Tuning a nanobody against a YdhG-like protein

The target was a YdhG-like domain-containing protein from Gammaproteobacteria: MKPASVEDYIASKPPNAQQRLRELQSYLRATVAEAQDLLKWGKPALVDDGILFVYAAAKNHISLHPTPSVVAQLQNQLGSHEYSENTIKFPINEPIPSTLVTTIAELRVFEKNSLGIKWR

The starting nanobody was: QLQLVESGGGLVQAGGSLRLSCTASGSASFMGWFRQGPGKEREFVAVIFLRNGNTYYVDSVKGRFTISRDNAKNTLYLQMNSLKSEDTAVYYCAAQNLRYSSYMYWGKGTRVTVSS

Modelled complex:
């Protein structure tokens, strides 16, 4: 049964993934008060006049997809977290780092609102 | 409600320097500078994120302009060195608190004229 909402998506995951997804969601939402939680392509997204972030659970990590621009700008601040062009990964067996997530979120919202950079 | 007051604009010869100031009446997630040249759209110049001090610049000013903040005075600065005629613009201070509002607050602007 495919999830109908972000809450249904989270509830469909194993307990450890549920915990990490709720941590990530909480930090993103605390940073952007007016964003809405929606599914995009079956994955949790935060939307405010366009997509800000997409995130998802995999077997051993949580993926956060801000934009290639955000990932490139923050490479030196990601520590040991794995990343690719548009993705930052968080190990499922560790707490989601609130300070890093807040930094990612602030930069993404700034670039969208002030520089017009669309999500991709 | 956040109020922003700029100062420090003026007339300067090419190659010269100016420092702009912006005093803020409250808190923000970031503060920055934008500018609007004659017949042009307003463009981003520089931003500082207040939580962590990260700074970002438009490419055309990198190495010449420095954004900074004095937390004790709640004042934002833009040090502009090696000024060029294309830097002639009205410079606006801007700020936003992402936790509480989608609105960006703007100052009235301060004029910078770079003469050759």
């Amino acid at each position: 049964m495919k999830p109908a909402s972000v809450e249904d998506y989270i509830a469909s995951k194993p307990p450890n993934a549920q915990q990490r997804l709720r941590e990530l969601q909480s930090y993103l939402r605390a940073t952007v008060a007016e964003a809405q939680d929606l599914l995009k392509w079956g994955k949790p997204a935060l939307v405010d006049d366009g997509i800000l972030f997409v995130y998802a659970a995999a077997k051993n990590h949580i993926s956060l997809h801000p934009t290639p621009s955000v990932v490139a700008q923050l490479q030196n601040q990601l520590g040991s977290h794995e990343y690719s062009e548009n993705t930052i990964k968080f190990p499922i067996n560790e707490p989601i780092p609130s300070t890093l997530v807040t930094t990612i979120a602030e930069l993404r919202v700034f670039e969208k609102n002030s520089l017009g950079i669309k999500w991709r | 409600q956040l109020q922003l007051v700029e100062s420090g604009g003026g007339l300067v010869q090419a190659g010269g320097s100016l420092r702009l100031s912006c005093t803020a009446s409250g808190s923000a997630s970031f503060m920055g500078w934008f500018r609007q040249g004659p017949g042009k759209e307003r463009e981003f110049v520089a931003v500082i994120f207040l939580r962590n001090g990260n700074t970002y610049y438009v490419d055309s000013v990198k190495g010449r302009f420095t954004i900074s903040r004095d937390n004790a005075k709640n004042t934002l600065y833009l040090q502009m060195n090696s000024l060029k005629s294309e830097d002639t613009a009205v410079y606006y201070c801007a700020a936003q608190n992402l936790r509480y509002s989608s609105y960006m607050y703007w100052g009235k602007g301060t004029r910078v004229t770079v003469s050759s």

All structures and outcomes here were computed, and none was measured. Numbering is sequential along each chain, without an antibody scheme.

The nanobody lay along a target helix. Its Phe30, Phe44, Val47 and Phe49 gathered around target Phe110, while its second binding loop, CDR2, met target Thr103 and Glu106. Binder Asn54 and Tyr56 reached a neighbouring helix, and CDR3 extended toward target Ala30 and Glu34.

Round 1. In p.Arg51Gln/p.Tyr100Ile, the outgoing CDR2 arginine had touched target Thr102, hydrogen-bonded to Thr103 and formed a salt bridge with Glu106; the CDR3 tyrosine had no lasting contact. The pair was predicted to be beneficial and became the parent sequence. Gln51 lost the salt bridge and Ile100 only grazed the target, but binder Leu98 and Ser102 gained hydrogen bonds to target Ala33 and Asp48, respectively. A better-seated CDR3 may have outweighed the loss.

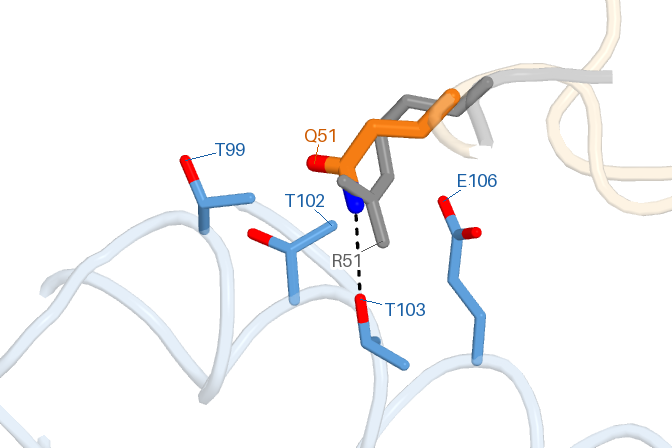
Here p.Arg51Gln appears beside target Thr99, Thr102, Thr103 and Glu106, with the old side chain gray, the new orange and the target blue. Throughout, dashed lines are the polar contacts of just the one model drawn; some don't hold up in repeat predictions, and the text doesn't count them.

Round 2. Before p.Ser29Thr/p.Leu98Pro, the CDR1 serine grazed target Glu106, while the leucine lay against Glu106 and Val109 and bonded backbone to backbone with Ala33. Predicted affinity fell. Pro98 kept that bond and met target Val32 and Val109, but binder Gln51 and Asn52 lost their hydrogen bonds to target Thr103, suggesting a loosened CDR2.

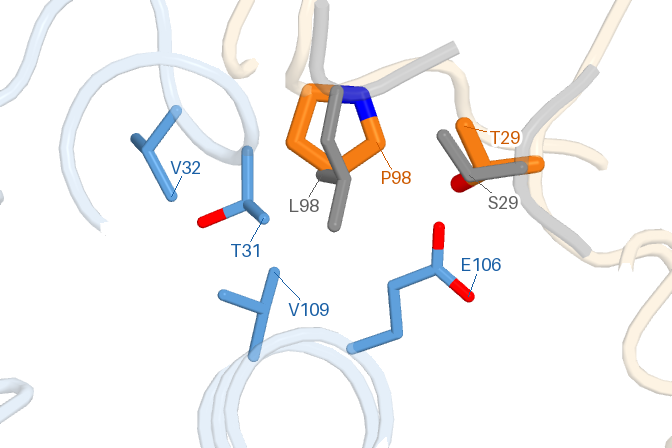
The changes p.Ser29Thr/p.Leu98Pro appear with target Thr31, Val32, Glu106 and Val109.

Round 3. The changes p.Phe49Arg/p.Tyr56Asn replaced rings around CDR2, the first touching target Glu106, Leu107 and Phe110, the second Gln73 and Leu107. The predicted loss was large, and the nanobody could not be placed reliably. Polar side chains probably suited this largely hydrophobic patch poorly, though neither change was tested alone.

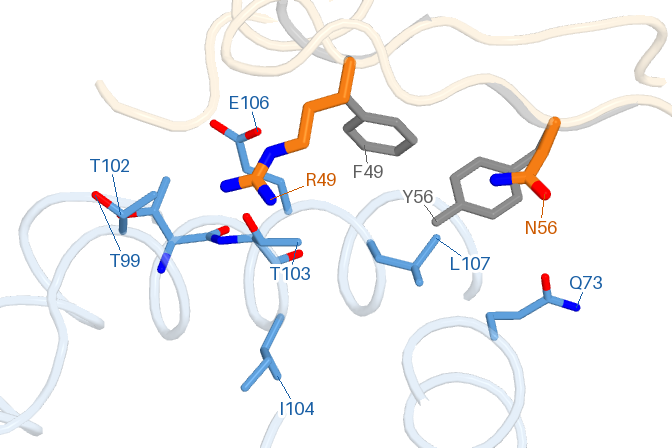
Overlaid on the parent pose, p.Phe49Arg/p.Tyr56Asn appears with target Gln73, Thr99, Thr102, Thr103, Ile104, Glu106 and Leu107.

Round 4. With p.Phe30Trp/p.Leu98Pro, the CDR1 ring on target Phe110 grew, and the leucine at target Ala33, Glu106 and Val109 was replaced. The modelled interface deteriorated sharply. The nanobody shifted, bringing Trp30 against target Phe110 and Ser114 but leaving Pro98 without a steady partner. Separation of binder Phe49 from target Leu107 probably added to the cost.

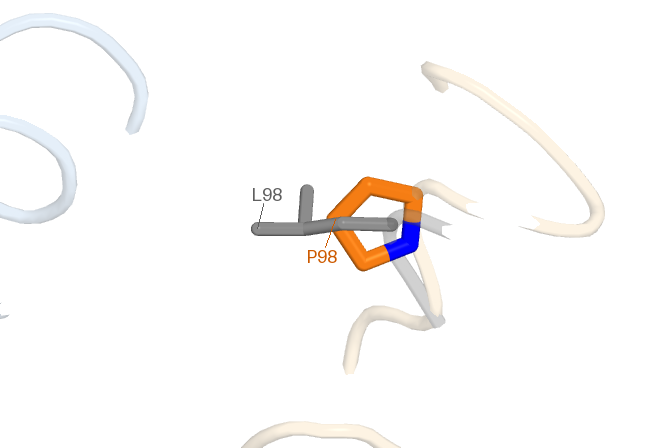
The change p.Leu98Pro appears with the parent overlaid on the variant's pose and no target residue within drawing range.

Round 5. Next, p.Tyr56Phe/p.Ile100Leu altered the tyrosine against target Gln73 and Leu107 and the isoleucine skimming Ala33 and Glu34. This was predicted to be deleterious. Both replacements kept those contacts, while binder Gln51 lost its hydrogen bond to target Thr103. The local contacts offered no explanation.

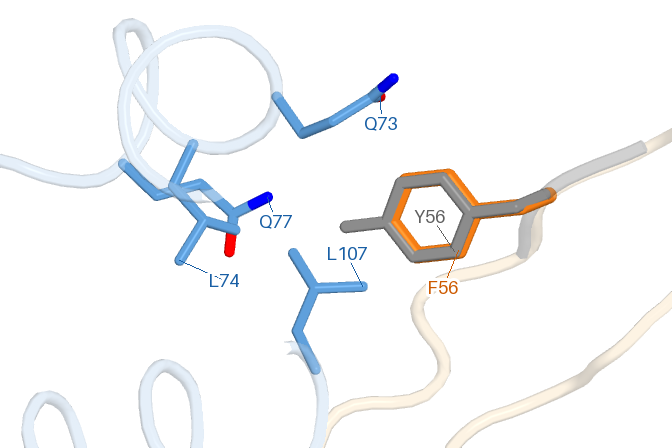
The change p.Tyr56Phe appears with target Gln73, Leu74, Gln77 and Leu107.

Round 6. The pair p.Phe30Trp/p.Tyr103Lys changed the ring on target Phe110 and a CDR3 tyrosine without persistent target contact. It was predicted to destabilize the complex. Trp30 stayed on target Phe110, and Lys103 found no partner. Binder Ser102 lost its hydrogen bond to target Asp48, perhaps reflecting an indirect effect on CDR3.

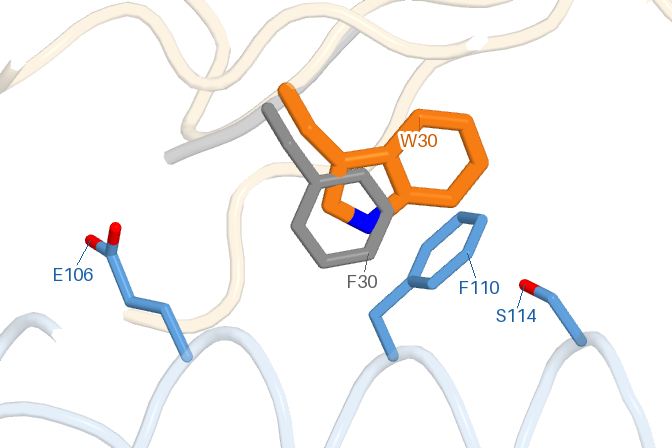
The change p.Phe30Trp appears with target Glu106, Phe110 and Ser114.

Round 7. In p.Ile100Ser/p.Ser101Thr, both outgoing residues had brushed target Glu34, and the isoleucine also Ala33. Predicted affinity fell steeply. The replacements brushed only Glu34, and binder Gln51 lost its bond to target Thr103. These small differences hardly explained the result; the isoleucine may have helped shape the loop.

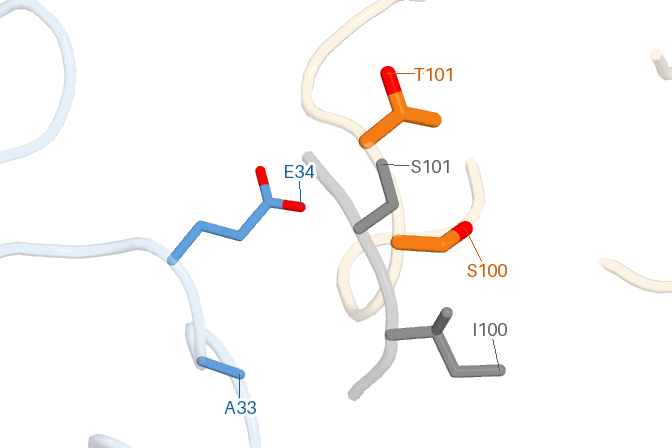
The changes p.Ile100Ser/p.Ser101Thr appear with target Ala33 and Glu34.

Round 8. The changes p.Phe30Trp/p.Leu98Ile revisited the ring on target Phe110 and the leucine at target Ala33, Glu106 and Val109. A large predicted loss followed. Trp30 kept its partner, and Ile98 added target Thr31 but lost the backbone bond to Ala33. Binder Gln51 also left target Thr102 and Thr103. Isoleucine branches close to the backbone, which may have distorted CDR3.

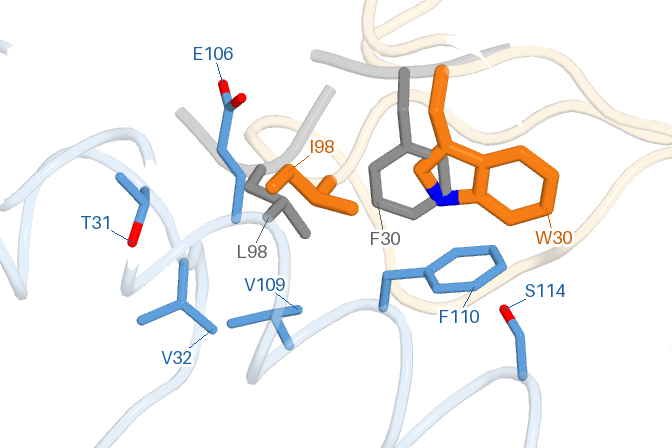
The changes p.Phe30Trp/p.Leu98Ile appear with target Thr31, Val32, Glu106, Val109, Phe110 and Ser114.

Round 9. With p.Phe49Val/p.Ile100Met, the ring spanning target Glu106, Leu107 and Phe110 was replaced, along with the isoleucine near Ala33 and Glu34. This was predicted to be strongly deleterious, and no dependable binding arrangement emerged. As in round 3, losing the broad aromatic surface was a plausible cause, though the accompanying change could have contributed.

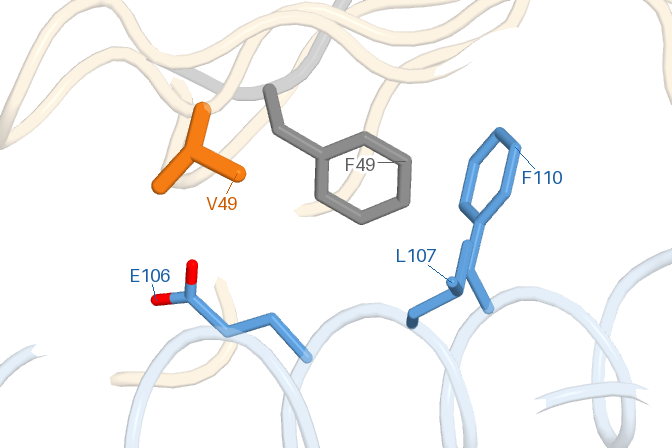
The change p.Phe49Val appears with target Glu106, Leu107 and Phe110.

Round 10. The pair p.Leu98Pro/p.Tyr103Lys replaced the leucine at target Ala33, Glu106 and Val109 and the tyrosine lacking a steady partner. The modelled interface improved, giving a new parent sequence. Pro98 held target Ala33 and Val109, and Lys103 remained unengaged. Binder Gln96 gained packing and a hydrogen bond with target Asn113, although binder Gln51 lost its bond to target Thr103. Each change had appeared in a losing pair, so together they may have favored a loop shape that those pairs did not.

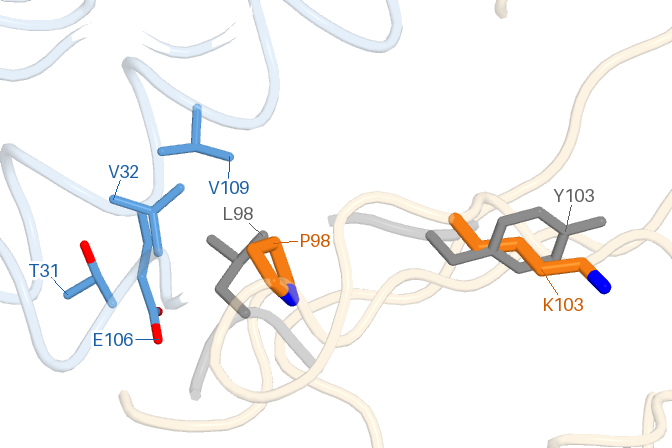
The changes p.Leu98Pro/p.Tyr103Lys appear with target Thr31, Val32, Glu106 and Val109.

Round 11. Before p.Phe30Trp/p.Gln51Arg, the phenylalanine rested on target Phe110 and the glutamine touched only Thr102. Predicted affinity rose, and both changes entered the parent sequence. Trp30 kept the aromatic contact, while Arg51 recovered the hydrogen bond to target Thr103 and salt bridge with Glu106. Binder Ser102 lost its bond to target Asp48. Restored charge pairing plausibly helped, but its contribution was not isolated.

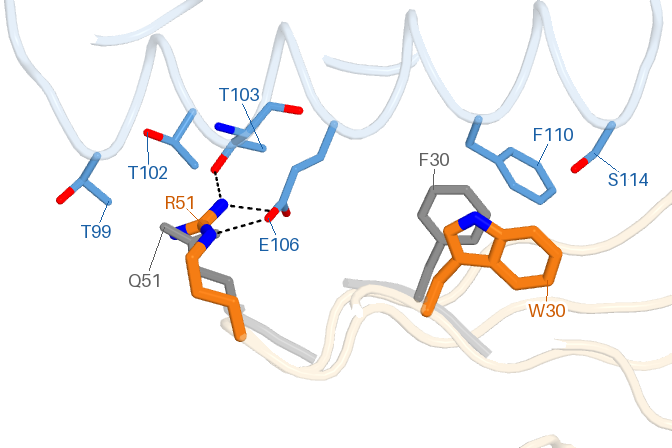
The changes p.Phe30Trp/p.Gln51Arg appear with target Thr99, Thr102, Thr103, Glu106, Phe110 and Ser114.

Round 12. The changes p.Asn54Phe/p.Ile100Tyr replaced an asparagine hydrogen-bonded to target Gln77 and the isoleucine grazing Ala33 and Glu34. They were predicted to destabilize the complex greatly. Phe54 met target Leu74, Gln77, Thr103 and Leu107, and Tyr100 met target Glu34. However, the nanobody moved, and its Arg51 and Gln96 lost hydrogen bonds, suggesting that the added bulk displaced it.

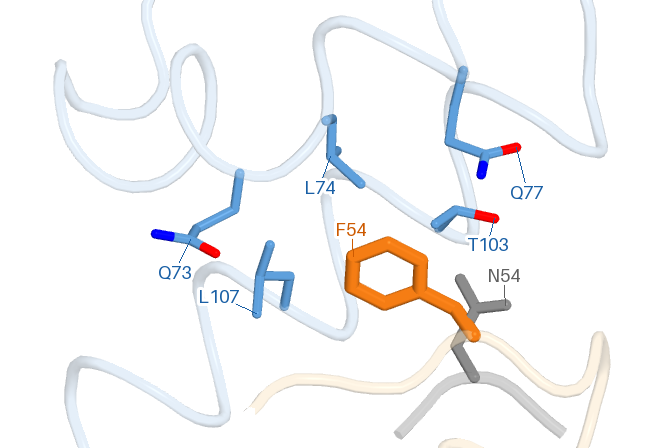
The change p.Asn54Phe appears with target Gln73, Leu74, Gln77, Thr103 and Leu107.

Round 13. In p.Arg99Asn/p.Ile100Asp, the arginine had bonded to the backbone of target Ala30, touched Thr31 and paired with Glu106; the isoleucine had skimmed Ala33 and Glu34. The predicted loss was large. The pose changed, and neither replacement held a contact. Making the loop more negative near target Glu34 and Glu106 probably worked against it.

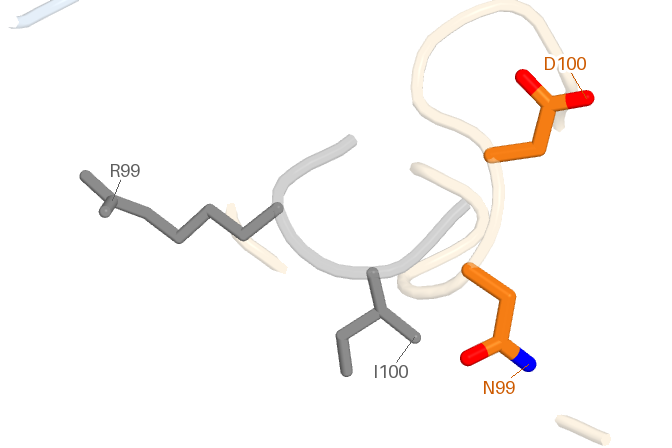
The changes p.Arg99Asn/p.Ile100Asp appear with the parent overlaid on the variant's pose and no target residue within drawing range.

Round 14. Next, p.Pro98Leu/p.Ser101Tyr exchanged the proline at target Ala33 and Val109 and the serine brushing Glu34. The modelled interface deteriorated markedly. Leu98 touched target Thr31, Glu106 and Val109, while Tyr101 lay against target Glu34 and bonded to Asp48. These additions apparently could not offset the lost hydrogen bonds to target Ala33 and Asn113.

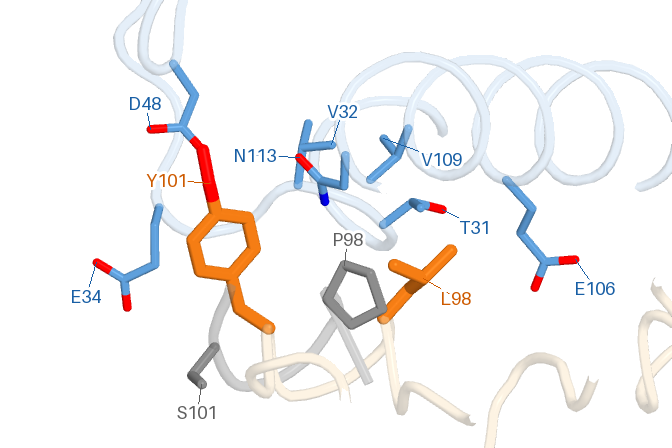
The changes p.Pro98Leu/p.Ser101Tyr appear with target Thr31, Val32, Glu34, Asp48, Glu106, Val109 and Asn113.

Round 15. The pair p.Trp30Leu/p.Asn54His replaced the tryptophan on target Phe110 and the asparagine bonded to Gln77. Predicted affinity fell. Leu30 still reached target Phe110, but His54 only grazed target Gln77 and Thr103. Either the smaller hydrophobic surface or the missing hydrogen bond could have been responsible.

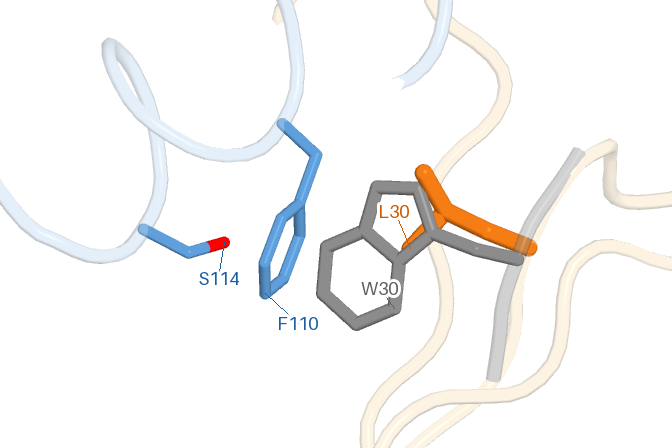
The change p.Trp30Leu appears with target Phe110 and Ser114.

Round 16. Before p.Val47Trp/p.Arg99Ser, the valine at the base of CDR2 touched target Phe110, and the arginine engaged Ala30, Thr31 and Glu106. The pair was predicted to be strongly deleterious. Trp47 retained its contact, Ser99 made only a backbone bond to target Thr31, and binder Ser102 regained target Asp48. The lost salt bridge was a likely cost, possibly alongside crowding by tryptophan.

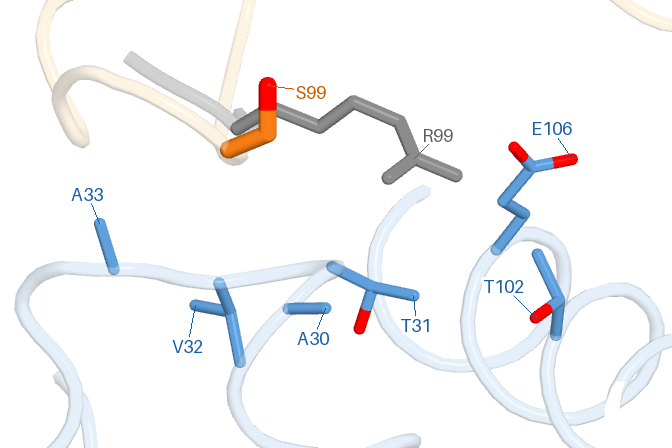
The change p.Arg99Ser appears with target Ala30, Thr31, Val32, Ala33, Thr102 and Glu106.

Round 17. The changes p.Ser29Tyr/p.Ser101His replaced serines lightly touching target Glu106 and Glu34, respectively. Predicted affinity fell sharply. Tyr29 grazed target Thr31 and Glu106, and His101 hydrogen-bonded to target Glu34 and Asp48. Yet the nanobody shifted, parting its Phe49 from target Leu107. Accommodating larger residues at the rim may have compromised the centre.

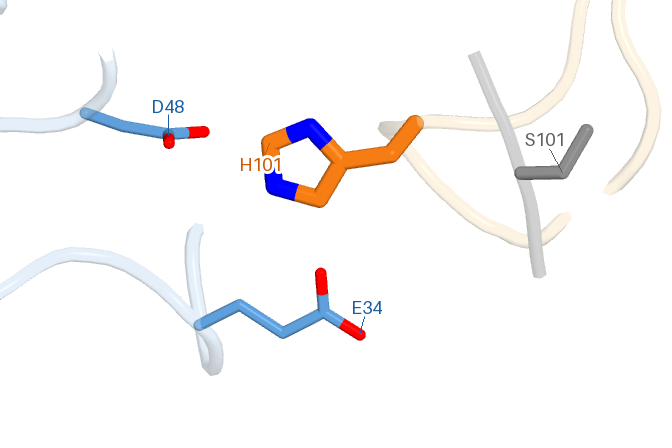
With the parent overlaid on the variant's pose, p.Ser101His appears beside target Glu34 and Asp48.

The best design came from round 11 and carried p.Phe30Trp/p.Leu98Pro/p.Tyr100Ile/p.Tyr103Lys, a large predicted gain over the start with a confidently modelled interface. Its sequence was: QLQLVESGGGLVQAGGSLRLSCTASGSASWMGWFRQGPGKEREFVAVIFLRNGNTYYVDSVKGRFTISRDNAKNTLYLQMNSLKSEDTAVYYCAAQNPRISSKMYWGKGTRVTVSS

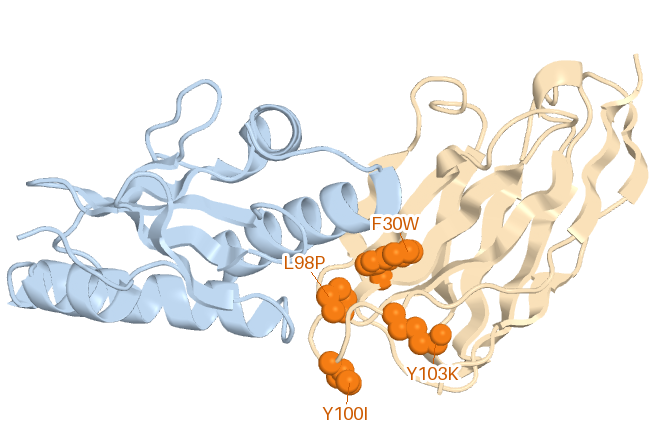
The final complex shows the target pale blue, the binder pale orange and side chains differing from the start as orange spheres.

The predictions favored a hydrophobic cradle of binder Trp30, Phe44, Val47 and Phe49 around target Phe110, with binder Tyr56 against target Leu107. Beside it, they favored positive charges at binder Arg51 and Arg99, both paired with target Glu106. Polar binder residues Asn52, Asn54, Gln96 and Ser102 supplied hydrogen bonds to target Thr103, Gln77, Asn113 and Glu34, respectively, while binder Pro98 held the backbone of target Ala33.

On the binder, the predictions disfavored pairs that removed Phe49 or Arg99, replaced Ile100, or enlarged positions 29, 54 or 101, even when new contacts formed. Trp30, Pro98 and Lys103 were favored only in certain combinations, so such changes are best judged by whether the whole modelled interface stays seated.